The starting design is a 72-residue helical minibinder modelled against the plasmid replication, integration and excision activator from Micrococcales.

Target sequence: MSTYAVDSSRQELRATGVIEPAPVWEQTADGKRRPSDAQDRNEQGMPLWLVEVMYASEMFGRQQTVTANVLVPSPAMPALPAFEPVPFEGLSVNVYAPRNGAGVRESWSAEGIKSSGQGQQAQKQQQAEQRRGE

Starting design: SKEKIIKFLADVAGKGRSKRRRKQIYNGAASASYKMLIWLAENLANSIDDGETKEIAVESARILRELERAAQ

Folding the sequences together gives this model.
């Protein structure tokens, strides 16, 4: 199991518009795990969110669109414009082999999304791109 | 039209997701810039296996580029 820091300015992860509270997982009487209705929190007590993202990836010489969730602490549900790059801070990916599975799985996390004005900054960038790149 | 393209792209992007998540995706697409919609169309086209659906995604990107140019 290995965790790698990822440069979010070079690996563009674009929001899909789907954001969900990260659930606290609980064990059922039969020993299986299921998500509860409670939202998970980090060690500082900050709520955790699953921010769904898309990014382009090359596999076997072909471009593919990959969907993943990024686990990120935020005091409120992030307000992220869809299909724009998310300015994650402290972006990382954890690569592991699941206990009963074959192959390799990836788990994305971030320490935060840049600044309390992240939505305003993204809106300004979107407006600037529309005005310029149009 | 732009509205029909938005619905198509949101439907493809939301395939297999719950009704709530599909609505979130649609609302995001409806507010996205031409640049973001073109990105979405091209990236979905790369991942679509169905040839007819893939062609519609490619054509959507072409139409969106024409609409973007006309809006400048």

Binder helix 2 rests on target V18 through R21, Q24 and I25. Binder R20 and R21 form salt bridges with target E20, and binder R17, in the preceding loop, pairs with target E52. On helix 3, binder M36, W39 and L40 cover a patch formed by target R14, M54, F83 and E84, while binder N43, N46 and S47 meet the target strand carrying Q63 and T65.

All structures and effects described here are computational predictions, without experimental confirmation.

## Design 1: L40F

L40F is predicted to have essentially no effect on binding. The helix 3 leucine lies against target M54 and F83, whereas phenylalanine keeps only F83. Binder A32 gains contact with target F83, but binder S47 loses its hydrogen bond to the target T65 backbone. These changes may offset one another, and the starting sequence remains the working design.

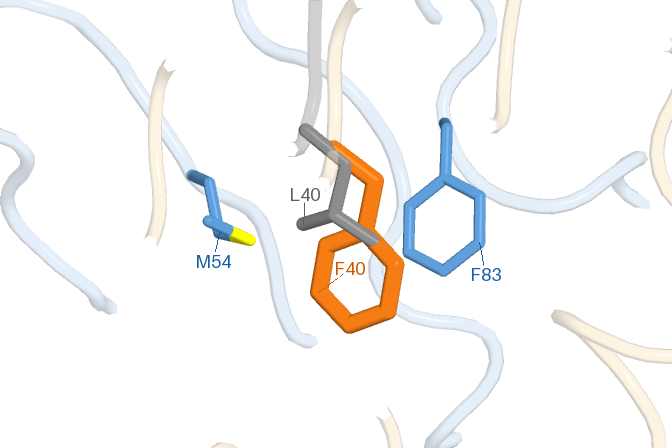
L40F beside target M54 and F83, with the old side chain gray, the new one orange and target residues blue. Only one of the repeated predictions is pictured each time, with dashes for its possible hydrogen bonds; the text follows the consensus of the predictions, so the two can differ.

## Design 2: R17H, G28W, S47L

For R17H, G28W and S47L together, the predicted binding outlook is negative. The variant cannot be placed reliably. It gives up side chains that bonded to target E52 and T65 and adds a bulky ring where helix 2 grazes target A82 and F83; any of these could contribute.

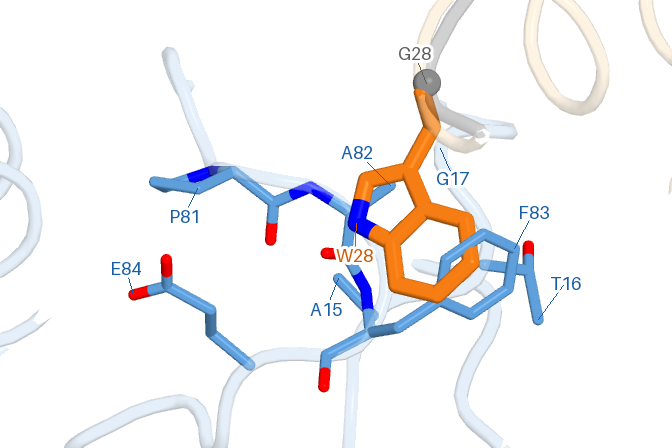
G28W overlaid on the working design's pose, among target A15 to G17 and P81 to E84.

## Design 3: G28A, N43Q

Relative to the working design, G28A with N43Q is expected to bind worse. Binder G28 sits near target A82 and F83, and binder N43 hydrogen-bonds to target T65. Each substitution adds just one carbon, and without a dependable pose the contacts do not explain the decline.

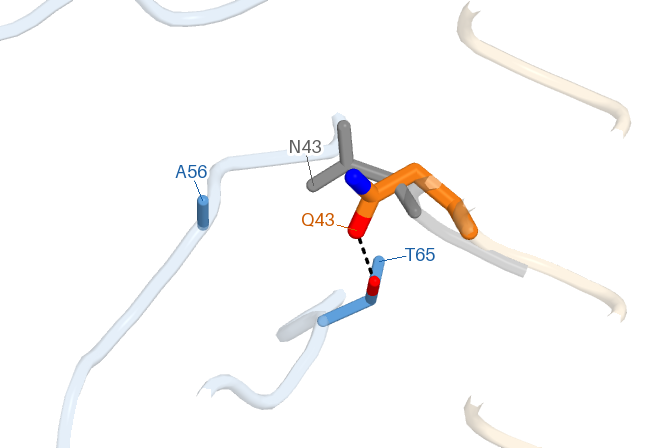
N43Q beside target A56 and T65.

## Design 4: L40M, E68R

Following L40M and E68R, the modelled complex is less stable. A more flexible chain replaces the leucine against target M54 and F83, and a charge is reversed on helix 4 at a position with no steady target contact. The pose is uncertain, and neither substitution can be singled out.

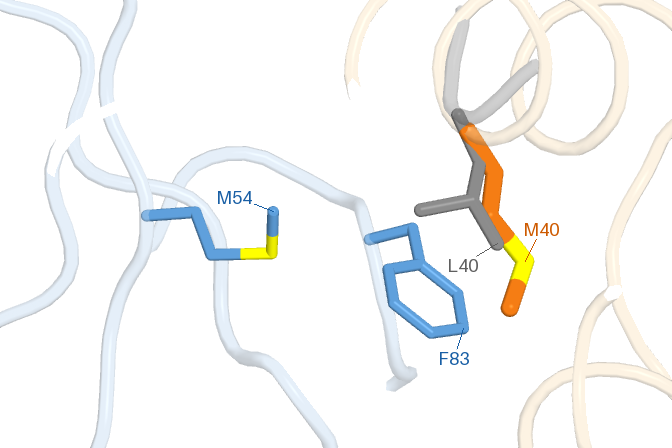
L40M beside target M54 and F83.

## Design 5: R20Y, E68M

R20Y with E68M is predicted to weaken binding. No clear binding geometry emerges. Tyrosine cannot reproduce the arginine's salt bridge to target E20, but its bulk or the helix 4 substitution could equally be responsible.

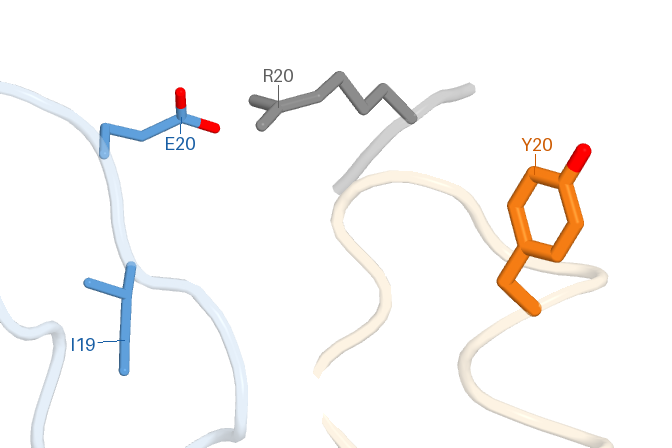
R20Y overlaid on the working design's pose, near target I19 and E20.

## Design 6: G28H, A29L

The computed binding outlook for G28H with A29L is unfavorable. Both original helix 2 residues are small and lightly touch target F83. Enlarging them together may crowd this close approach, although the variant's placement is too uncertain to show it.

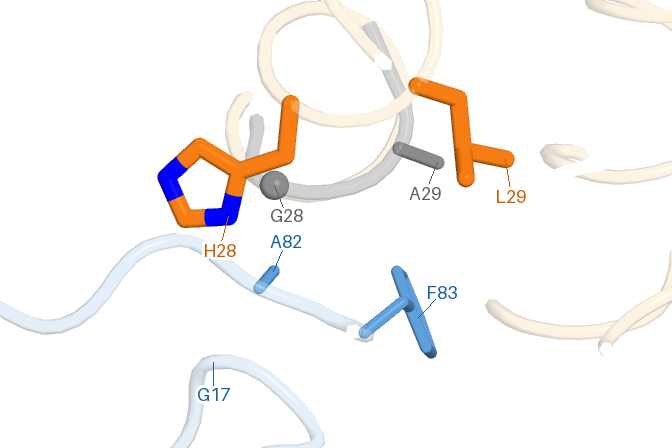
G28H and A29L beside target G17, A82 and F83.

## Design 7: R17L, N43H

Compared with the working design, R17L with N43H is predicted to bind less well. Leucine removes the loop charge that paired with target E52, and a rigid ring replaces the amide bonded to target T65. Either could matter; the model settles on no reliable arrangement.

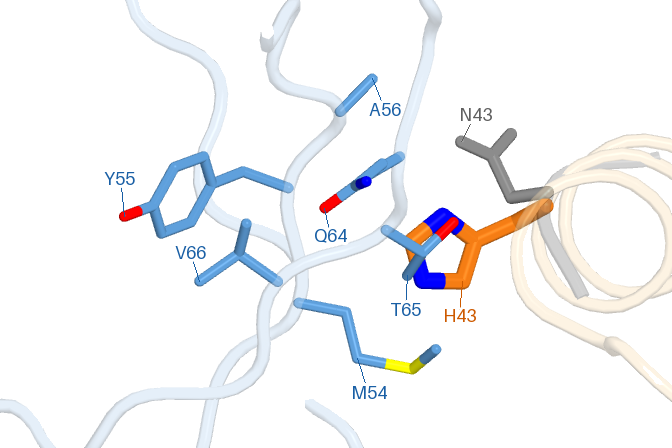
N43H overlaid on the working design's pose, among target M54 to A56 and Q64 to V66.

## Design 8: G28A, M36G, L40F

Following G28A, M36G and L40F, the predicted complex is more stable. Glycine at binder position 36 gives up the methionine's packing against target F83 and E84, and the pose shifts. Binder F40 contacts both target M54 and F83, while binder A28 brushes target T16, G17, A82 and F83. In the binder loop before helix 3, A32 gains packing against target F83, and S33 a hydrogen bond to target E84.

Since L40F alone is neutral and G28A appears in an earlier losing pair, context seems important. Removing the methionine may let the loop and ring settle around target F83, but no variant isolates that effect. All three substitutions enter the working design.

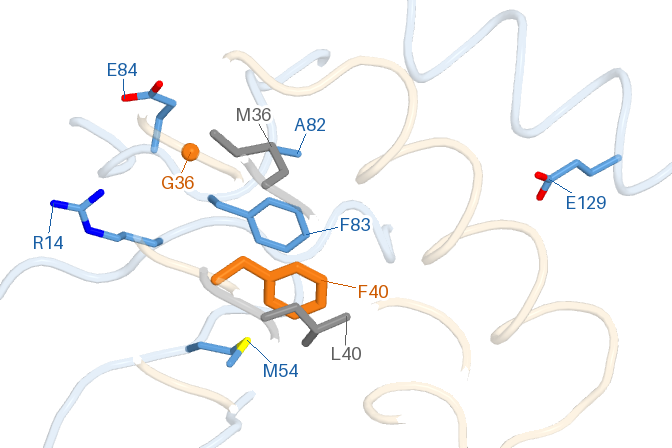
M36G and L40F with target R14, M54, A82, F83, E84 and E129.

## Design 9: A32E, W39H

A32E with W39H is predicted to weaken binding greatly. A charge replaces the loop alanine against target F83, and a smaller, more polar ring replaces the tryptophan against target R14 and M54. Both plausibly erode nonpolar packing, though there is no trustworthy pose to inspect.

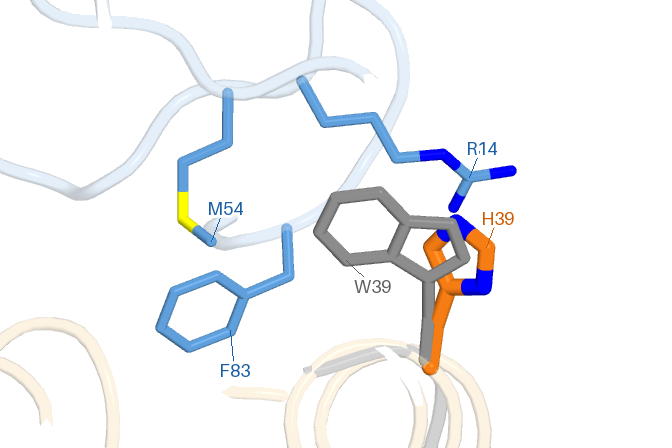
W39H overlaid on the working design's pose, near target R14, M54 and F83.

## Design 10: W39E

For W39E, the modelled binding outlook is negative. Glutamate on helix 3 still lies against target R14 and adds a salt bridge to it, but loses the contact with target M54. New packing by binder A28 on target F83 and binder N43 on target M54 does not compensate. The broad indole surface appears more valuable here than a charge pair.

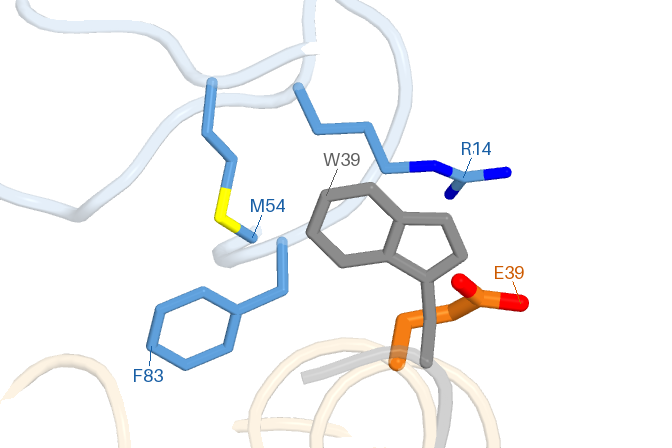
W39E beside target R14, M54 and F83.

## Design 11: N43Q, D49A

Relative to the working design, N43Q with D49A is expected to bind better. The longer glutamine keeps a hydrogen bond to target T65 and adds packing against target M54 and T65, although the asparagine's backbone hydrogen bond is lost. Binder loop position 49 has no steady target contact before or after.

The contacts suggest a role for the glutamine, but an indirect effect of D49A cannot be excluded. Both are carried forward, so the working design now contains G28A and N43Q, the pair that fares worse in the starting background.

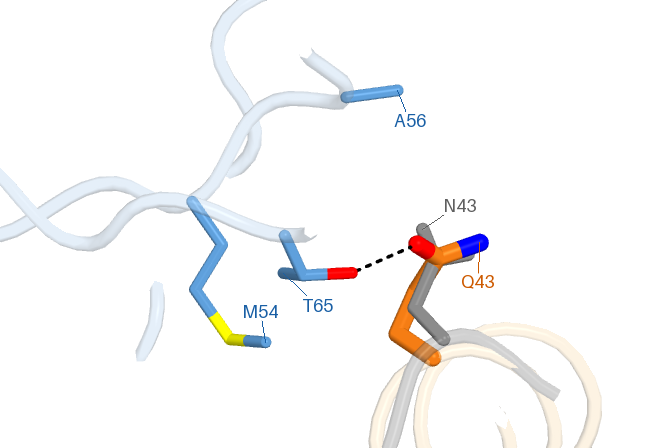
N43Q beside target M54, A56 and T65.

## Design 12: A28E

Following A28E, the computed complex is far less stable. The helix 2 alanine sits close to target T16, G17, A82 and F83, none of which offers a positive charge. Glutamate is probably too large and too polar for this space, though its placement is unresolved.

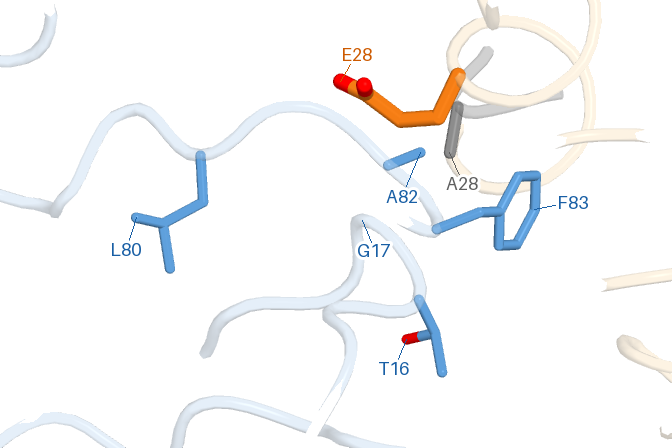
A28E among target T16, G17, L80, A82 and F83.

## Design 13: R20M

R20M leaves predicted binding about the same. Methionine loses the salt bridge to target E20 and finds no lasting replacement. That bridge appears dispensable, perhaps because neighboring binder R21 can pair with the same glutamate. The working design keeps R20.

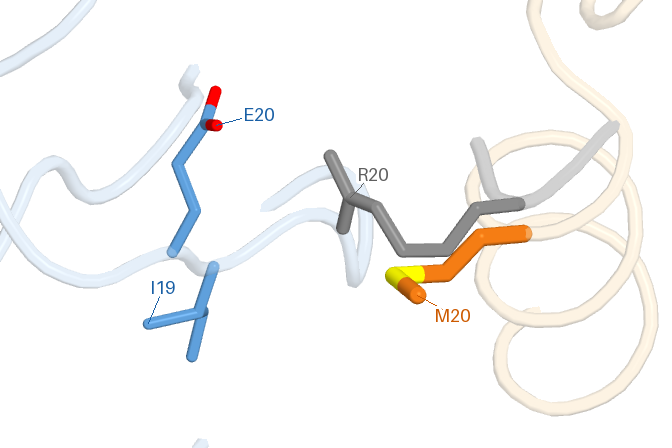
R20M beside target I19 and E20.

## Design 14: Q24F

The predicted binding outlook for Q24F is strongly negative. In the working design, this helix 2 glutamine rests on target V18 and hydrogen-bonds to the target I19 backbone. The variant has no well-defined pose, but a phenyl ring cannot make that bond, which may explain the loss.

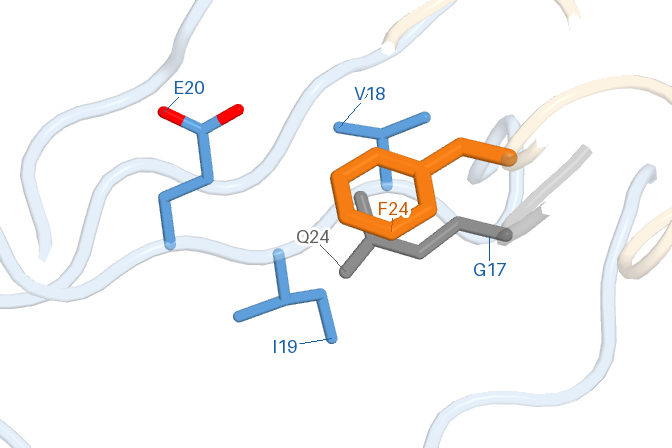
Q24F beside target G17, V18, I19 and E20.

## Design 15: Q24R

Compared with the working design, Q24R is expected to bind far worse. Arginine only skims target V18 and I19, losing both the packing and the hydrogen bond. Because arginine can also donate hydrogen bonds, the site seems to favor glutamine's particular length and geometry.

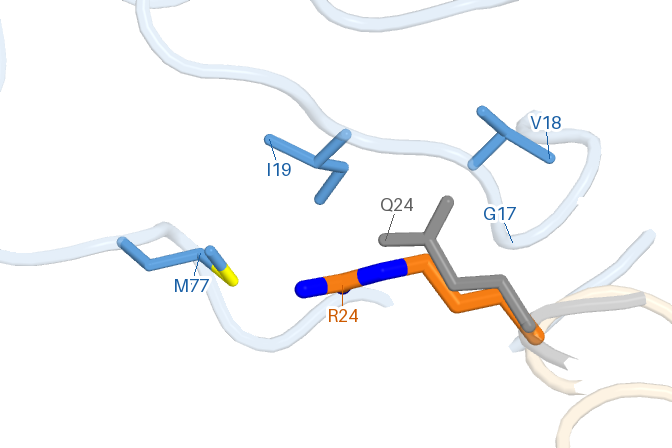
Q24R beside target G17, V18, I19 and M77.

## Design 16: Q24F, S33A, G36D

Following Q24F, S33A and G36D, the modelled complex is much less stable. Its geometry is uncertain. The binder loses the serine hydroxyl near target E84 and gains a charge beside target A82 and F83. Q24F alone already causes a large decline, so the other substitutions cannot be judged separately.

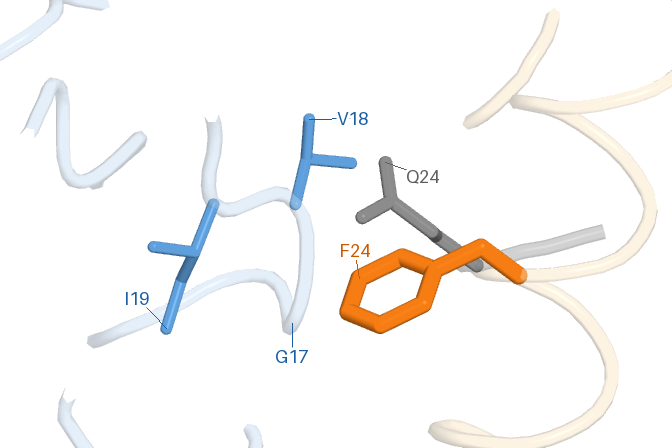
Q24F overlaid on the working design's pose, near target G17, V18 and I19.

## Design 17: A13L

A13L is predicted to improve binding greatly. The helix 1 alanine has no steady target contact, whereas leucine reaches target T16, whose methyl group offers a nonpolar surface. Binder A28 also gains packing and a backbone-to-backbone hydrogen bond with target A82, and binder S31 meets target P81. The leucine may therefore both extend the interface and help seat helix 2. It is retained.

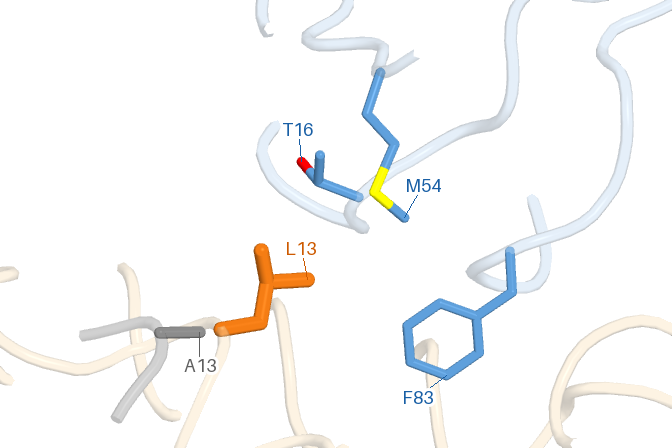
A13L with target T16, M54 and F83.

## The final design

Design 17 is the best overall, carrying A13L, G28A, M36G, L40F, N43Q and D49A. It is predicted to bind far better than the starting design, and its interface is modelled with confidence.

Final sequence: SKEKIIKFLADVLGKGRSKRRRKQIYNAAASASYKGLIWFAEQLANSIADGETKEIAVESARILRELERAAQ

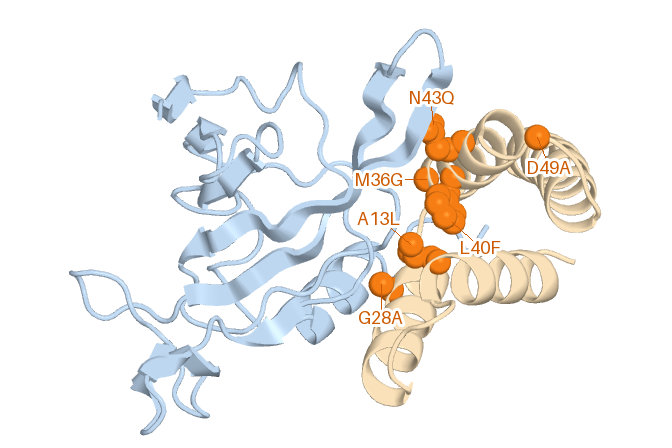
The whole final complex, with the target pale blue, the binder pale orange and side chains that differ from the start as orange spheres.

## What the target favors

The predictions favor a largely nonpolar binder surface across target T16, M54 and F83. Leucine at binder position 13 gives the clearest individual gain. Binder W39 spans target R14 and M54, and binder F40 spans target M54 and F83, although phenylalanine is favored only as part of a combination. Around the target loop from P81 to E84, the best design uses small residues: binder A28, A29, S31, A32, S33 and G36, with L37 also covering target F83.

The favored polar contacts include binder Q24 to the target I19 backbone, binder S33 to target E84 and binder Q43 to target T65. Binder R21 and I25 cover target V18. Binder R17 and R21 keep salt bridges to target E52 and E20, respectively, though neither is tested alone; the bridge from binder R20 appears optional.

The predictions argue against glutamate at binder position 28, phenylalanine or arginine in place of binder Q24, and trading binder W39 for a salt bridge. They also caution against discarding a substitution because of one combination, since it may suit the interface once its neighbors change.